The target was an orphan protein from Pseudoalteromonadaceae, or possibly one domain of it. Its binding site lay across helices, with aromatic and aliphatic side chains set among charged and polar ones.

Target sequence: MKHLMFGVFILLMLSACGKKAEPEQTEIQQSPEVTLGQQFDSYQGLAWQVVEALQNQSTAQHLQDLTLKLISSSTGLFLNLKAQLPECEASLQAMANVTEFQQQQSDDTEALKNEITINLEPELPEFAAASCYHAQQLLLNPLAIYKLAQQTGLAQDDYQSAKLKMIDSFARIKQLELITAID

The starting design was a helical minibinder of 64 residues: QSLREMFRYFAEHGDEEEFFMYAYRRLERLQDAKKDGGSDEDEEEIEELEEIILELLRKFRKRR

Computed backbone of the complex, before any changes:
Amino acid sequence: MKHLMFGVFILLMLSACGKKAEPEQTEIQQSPEVTLGQQFDSYQGLAWQVVEALQNQSTAQHLQDLTLKLISSSTGLFLNLKAQLPECEASLQAMANVTEFQQQQSDDTEALKNEITINLEPELPEFAAASCYHAQQLLLNPLAIYKLAQQTGLAQDDYQSAKLKMIDSFARIKQLELITAID
Amino acid sequence: QSLREMFRYFAEHGDEEEFFMYAYRRLERLQDAKKDGGSDEDEEEIEELEEIILELLRKFRKRR
Repeated sequence: MKHLMFGVFILLMLSACGKKAEPEQTEIQQSPEVTLGQQFDSYQGLAWQVVEALQNQSTAQHLQDLTLKLISSSTGLFLNLKAQLPECEASLQAMANVTEFQQQQSDDTEALKNEITINLEPELPEFAAASCYHAQQLLLNPLAIYKLAQQTGLAQDDYQSAKLKMIDSFARIKQLELITAID
Repeated sequence: QSLREMFRYFAEHGDEEEFFMYAYRRLERLQDAKKDGGSDEDEEEIEELEEIILELLRKFRKRR
């Protein structure tokens, strides 16, 4: 039911000049739901924090924290994109599964231990559509920066490489906004 | 530089998102070529493109 909200009719109205929501259902739902546009904005806000941290050559731990926050907060975005891009369903579901990693704490011991179980090398399903490549990078880019930040000693080239990956996410979002007809 | 002149033109005509995509794709191509032995001129262009892209991203963020 919730997957039927706005996808079909929005695609018919498309283009940058028409933000026009013609939901698949004829009923208009009031805004308790987070829109795809708001999810793109939330991603870009955190992605910008990563860019700023890279510009300032922040610590590896800070980069790990920011990228994990970006990844873990992307579950809803990937599931919403799954509803909008059925040709990418298997890939987007696999991506959403990666974002649901756990930090485990032992509350009954003196040492609180955070154990992060994120899959660093996800095997994403094959696909043919360019839209799936754009969406895939929204996970792989921050994941690559997280992996890089696990290394001992970040060189200037490491910060530059990571910055390019995060900038790539902004480019992918602009492509996805065009594909999903969001202003 | 001609990149700065192009940026100024697109900024004046409200086509900044188009220029962002152009600048990013050009940056990506130059970074790929750098892995195969880029020139000093390529490195300077990469740095200039990055500065312009970050300036554009700051502008886009302020408009949201």

Nothing here was measured: the structures were predicted, and every binding outcome was inferred from them. Each variant was built on the best design so far, the incumbent, and compared with it.

## Variant 1: Tyr24Val + Glu50Ala + Leu57Ala

On binder helix 2, Tyr24 lay against the target's Ile167, Asp168 and Ala171 and hydrogen-bonded to Asp168. On helix 3, Glu50 formed a hydrogen bond with target Gln160 and a salt bridge with Lys163, while Leu57 touched target Trp48 and Phe170.

Shrinking all three left predicted binding about the same, and the starting design stayed. Val24 kept target Ala171, Ala57 kept Phe170, and Ala50 only grazed Leu164 and Ile167. Binder Arg61 moved from target Trp48 to Asp41 and Gln44, perhaps offsetting the losses.

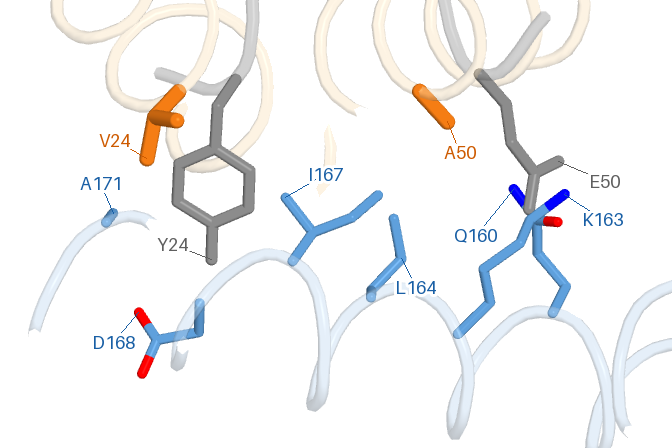
Tyr24Val + Glu50Ala near target Gln160, Lys163, Ile167 and Asp168, with old side chains in gray, new ones in orange and target residues in blue. In every panel, a dashed line is a polar contact in that particular model; only those that persist from model to model count as bonds in the text.

## Variant 2: Phe20Val

The binder's Phe20, on helix 2, rested against target Phe170, Ala171 and Lys174. Valine was predicted to weaken binding sharply and was dropped. The variant could not be placed reliably on the target, possibly because a short, branched side chain cannot fill the space of a ring.

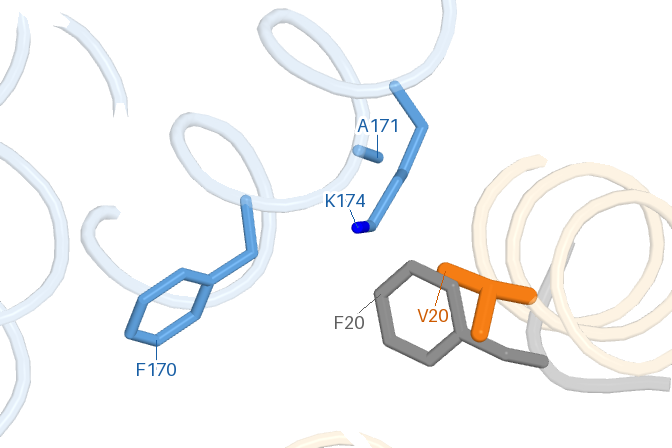
Phe20Val beside target Phe170, Ala171 and Lys174.

## Variant 3: Ile46Met

Ile46, on binder helix 3, had no consistent contact with the target. The methionine variant outperformed the incumbent in silico and replaced it. Met46 made no lasting contact either, so the contacts did not explain the gain.

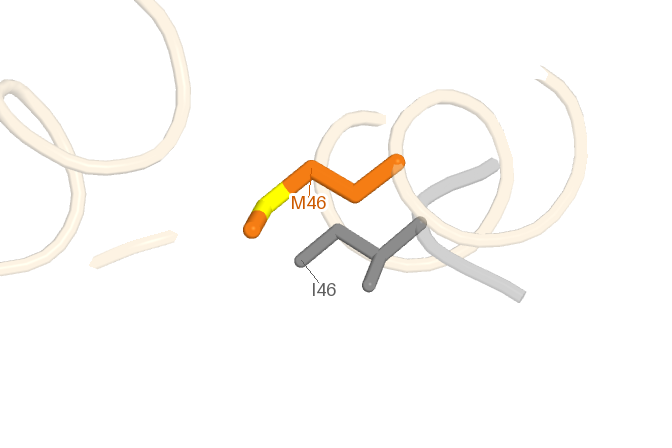
Ile46Met, with no target residue near enough to show.

## Variant 4: Glu50Ile

Binder Glu50 still hydrogen-bonded to target Gln160 and lay against Lys163 in a salt bridge. Isoleucine was predicted to boost binding and was carried forward.

Ile50 settled against target Leu164 and Ile167, and covering these hydrophobic residues was probably worth more than the old polar links. Meanwhile, binder Lys34 and Glu43 gained hydrogen bonds to target Gln160, and Lys34 paired with target Asp157, although binder Phe20 and Met21 lost some packing.

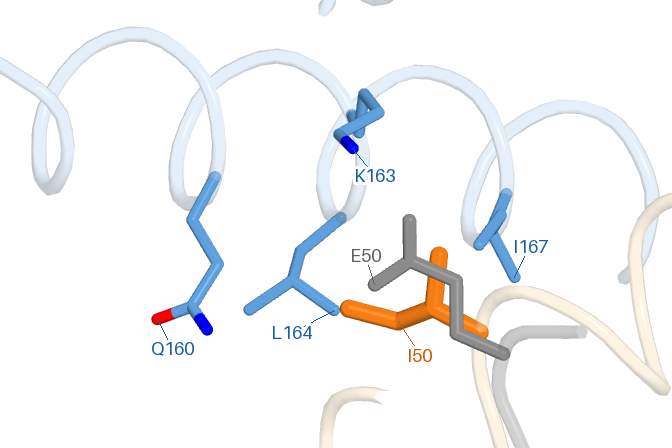
Glu50Ile among target Gln160, Lys163, Leu164 and Ile167.

## Variant 5: Tyr24His + Glu47Asp

The binder's Tyr24 covered target Ile167, Asp168 and Ala171, with a hydrogen bond to Asp168, and its Glu47, on helix 3, hydrogen-bonded to target Gln160. Together, the changes were predicted to strengthen binding, and both were kept.

The smaller residues preserved those hydrogen bonds, though His24 no longer touched Ile167. Binder Phe20 regained target Phe170, Met21 reached target Gln175, and Glu28 formed a salt bridge with target Arg172. Helix 2 may have seated better, but neither change could be credited alone.

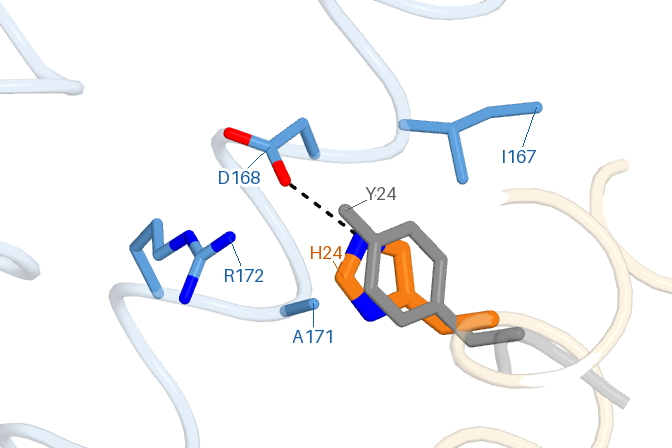
Tyr24His near target Ile167, Asp168, Ala171 and Arg172.

## Variant 6: Arg61Met

Near the end of binder helix 3, Arg61 leaned on target Trp48. With methionine there, the design underperformed in silico and was set aside.

Met61 touched target Gln44 and Phe170 as well as Trp48, and binder Arg58 gained a hydrogen bond to target Gln55, but binder Phe60 lost target Lys174. The extra packing may not have repaid that loss or the removal of a positive charge near an aromatic ring.

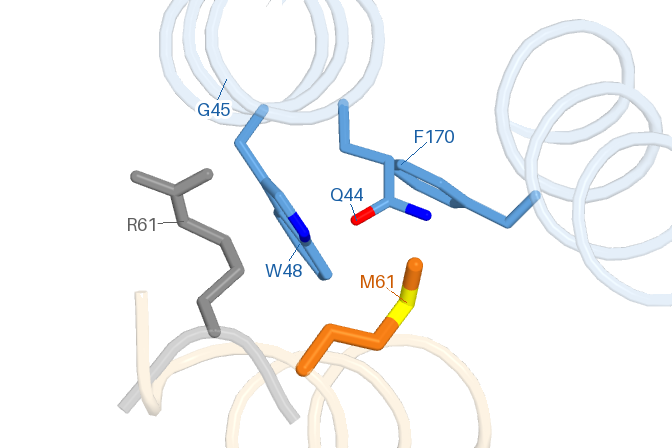
Arg61Met with target Gln44, Gly45, Trp48 and Phe170.

## Variant 7: Glu28Tyr + Gln31Tyr + Met46Thr

On binder helix 2, Glu28 paired with target Arg172 while sitting near the like-charged Asp168, and Gln31 touched target Leu164. Binder Met46 just brushed target Gln160 and Leu164.

This combination was predicted to diminish binding greatly, so the incumbent stood. No dependable bound arrangement emerged. Crowding by the tyrosines or loss of the salt bridge could have been responsible, but the changes were not separated.

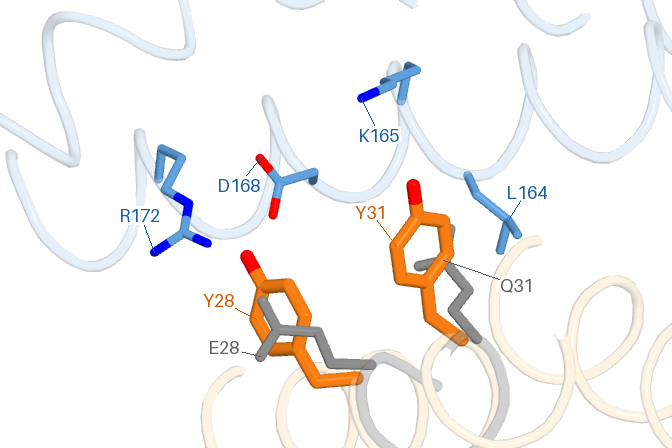
Glu28Tyr + Gln31Tyr overlaid on the earlier design's pose, near target Leu164, Lys165, Asp168 and Arg172.

## Variant 8: Phe20Leu + Arg58Lys + Arg61Met

Binder Phe20 contacted target Phe170, Ala171 and Lys174, while Arg58 and Arg61 on helix 3 both met target Trp48. The variant roughly matched the incumbent in silico and was not adopted.

Leu20 only skimmed Phe170 and Lys174, Lys58 stayed on Trp48, and Met61 again added target Gln44 and Phe170. Binder Lys34 and Glu43 lost their polar links. Since Arg61Met alone had underperformed, the effects may not have been additive; the contacts showed no clear compensation.

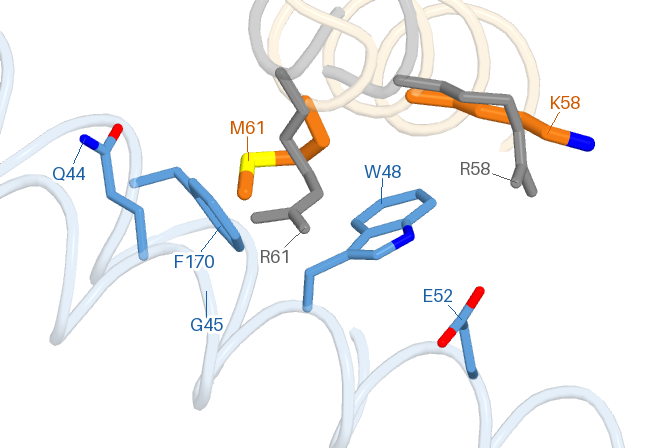
Arg58Lys + Arg61Met around target Gln44, Trp48, Glu52 and Phe170.

## Variant 9: Phe20Leu + Leu57Ile

The binder's Phe20 and Leu57 shared target Phe170, with the former also on Ala171 and Lys174 and the latter on Trp48. This pair of changes underperformed badly in silico and was discarded.

Leu20 made only glancing contact with Lys174, while Ile57 kept its partners. Binder Glu43 lost target Gln160, and binder Leu54 lost target Gln55. Leu20 had been tolerated in variant 8, so isoleucine's different branching, alone or together with Leu20, may have disturbed the fit.

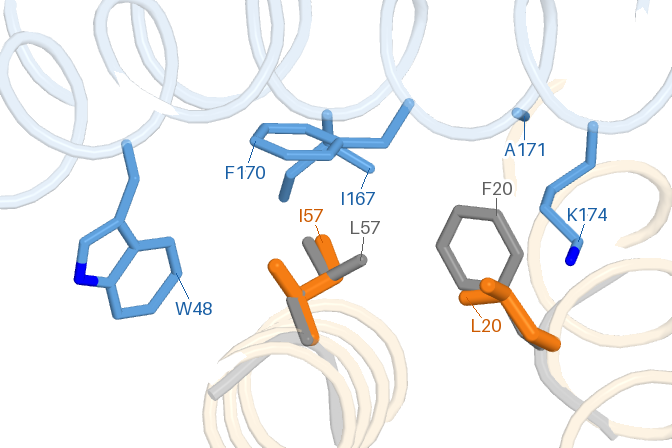
Phe20Leu + Leu57Ile near target Trp48, Phe170 and Lys174.

## Variant 10: Leu3Pro + Ala33Lys + Asp42Glu

Leu3, Ala33 and Asp42 sat on binder helices 1, 2 and 3 respectively, none in regular contact with the target. The trio was predicted to strengthen binding, and this variant became the incumbent.

The new residues made no steady contact either, and binder Leu27 lost its contact with target Ile167. An effect on the binder's own fold was possible, but the interface offered no explanation.

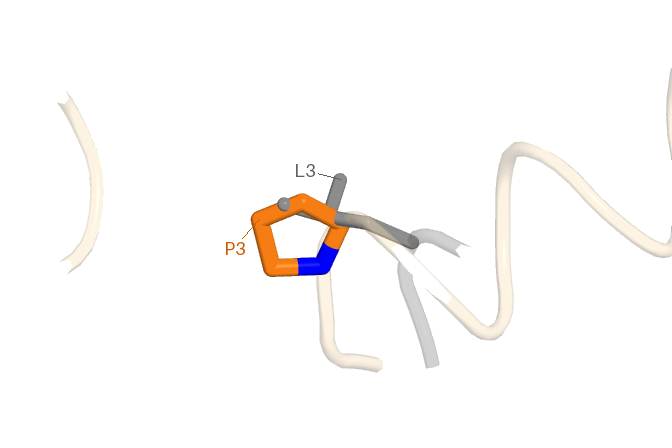
Leu3Pro, with no target residue within drawing distance.

## Variant 11: Arg58Lys

Binder Arg58 lay against target Trp48. Lysine, now introduced alone, was predicted to weaken binding substantially, and arginine stayed.

Lys58 still touched Trp48, but contacts shifted elsewhere. Binder His24 lost its hydrogen bond to target Asp168, Met21 left target Gln175, Met46 reached target Gln160, and Glu16 replaced Glu17 as the partner of target Lys174. Arginine's flat tip may have helped set the binder's position, although variant 8 tolerated lysine in a different background.

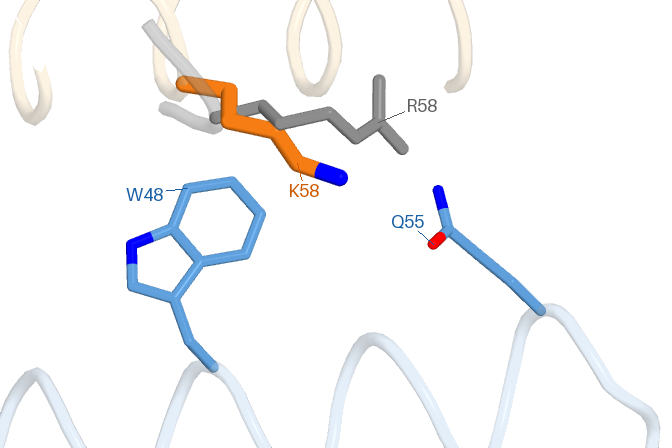
Arg58Lys next to target Trp48 and Gln55.

## Variant 12: Glu16Leu

In the incumbent, Glu16 on helix 2 had no stable target partner. The leucine variant underperformed in silico and was not kept. Leu16 found no partner either, and binder Ile50 added target Lys163, which hardly explained the decline. Removing negative charge from the region facing target Lys174 was one possible cause.

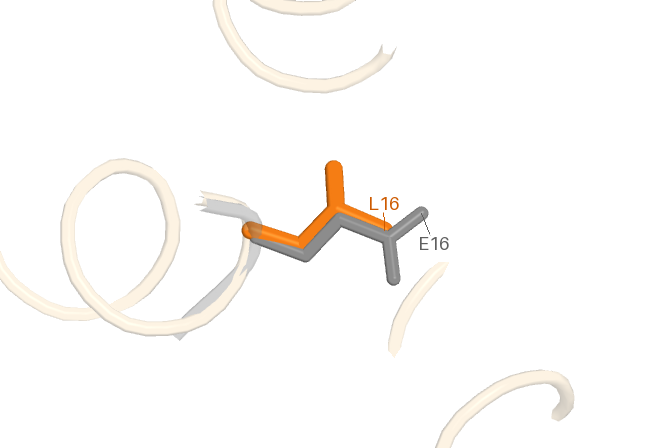
Glu16Leu, with no target residue close enough to appear.

## Variant 13: Glu17Val

Next along binder helix 2, Glu17 formed a salt bridge with target Lys174. Predicted binding hardly moved with valine, and the incumbent remained. Val17 had no persistent target contact, suggesting that the bridge contributed little, as is common for ion pairs exposed to water.

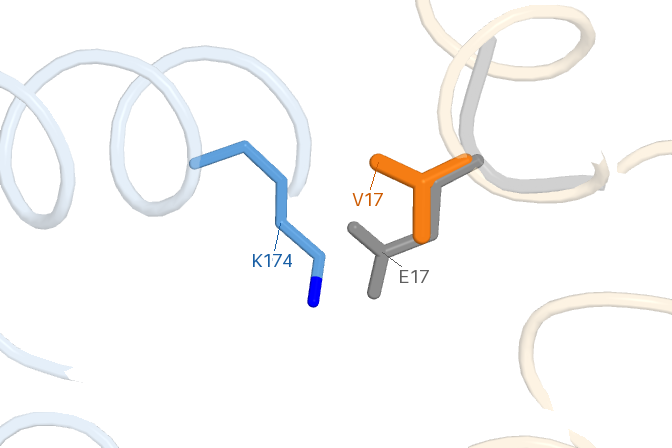
Glu17Val near target Lys174.

## Variant 14: Lys34Asn

From binder helix 2, Lys34 made a salt bridge with target Asp157 and a hydrogen bond with Gln160. Asparagine was predicted to diminish binding markedly and was rejected.

Asn34 held neither partner, presumably being too short and lacking the charge. Binder Glu17, Met21 and His24 also lost contacts while Glu16, Asp47 and Ile50 gained some, hinting that the lysine helped align the wider interface.

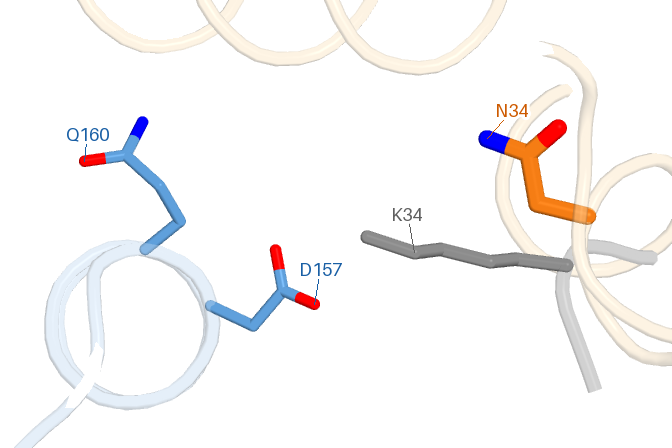
Lys34Asn beside target Asp157 and Gln160.

## Variant 15: Glu17Asp

This change shortened binder Glu17, the salt-bridge partner of target Lys174. The variant performed about level with the incumbent in silico, so glutamate was retained. Asp17 preserved the bridge, and together with the valine result this suggested a permissive position.

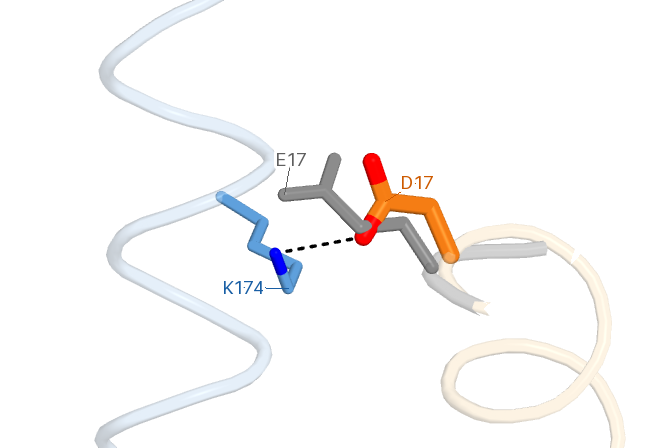
Glu17Asp near target Lys174.

## The final design

Variant 10 was the best overall and far outperformed the starting design in silico, with a confidently predicted interface. It carried Leu3Pro + Tyr24His + Ala33Lys + Asp42Glu + Ile46Met + Glu47Asp + Glu50Ile.

Final sequence: QSPREMFRYFAEHGDEEEFFMYAHRRLERLQDKKKDGGSDEEEEEMDELIEIILELLRKFRKRR

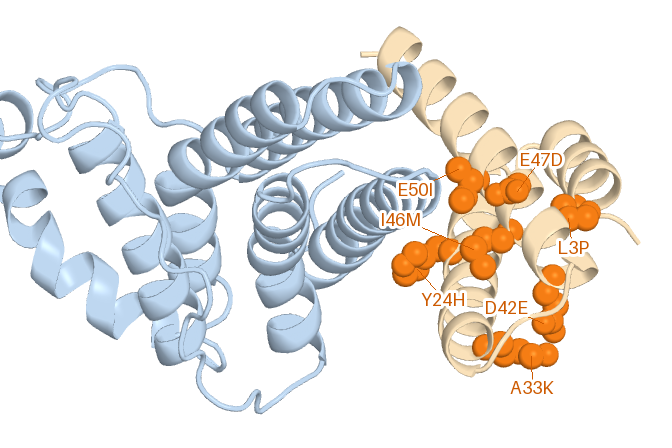
The final complex, with the target in pale blue, the binder in pale orange and side chains that differ from the start as orange spheres.

## What this target wants from a binder

The predictions favored a hydrophobic center: binder Ile50 rather than glutamate over target Leu164 and Ile167, the large ring of Phe20 against target Phe170 and Ala171, and Leu57 across target Trp48 and Phe170. Around it, they favored long, positive side chains, with binder Lys34 reaching target Asp157 and Gln160, and binder Arg58 and Arg61 on target Trp48. The compact binder residues His24 and Asp47, hydrogen-bonded to target Asp168 and Gln160, were favored as a pair, while binder position 17 was forgiving.

The binder changes to avoid, by these predictions, were Phe20Val, Lys34Asn, Arg58Lys alone and, less severely, Arg61Met alone and Glu16Leu. Phe20Leu + Leu57Ile and Glu28Tyr + Gln31Tyr + Met46Thr also fared very poorly, so even conservative swaps around Trp48 and Phe170, and added bulk near Leu164, warranted caution.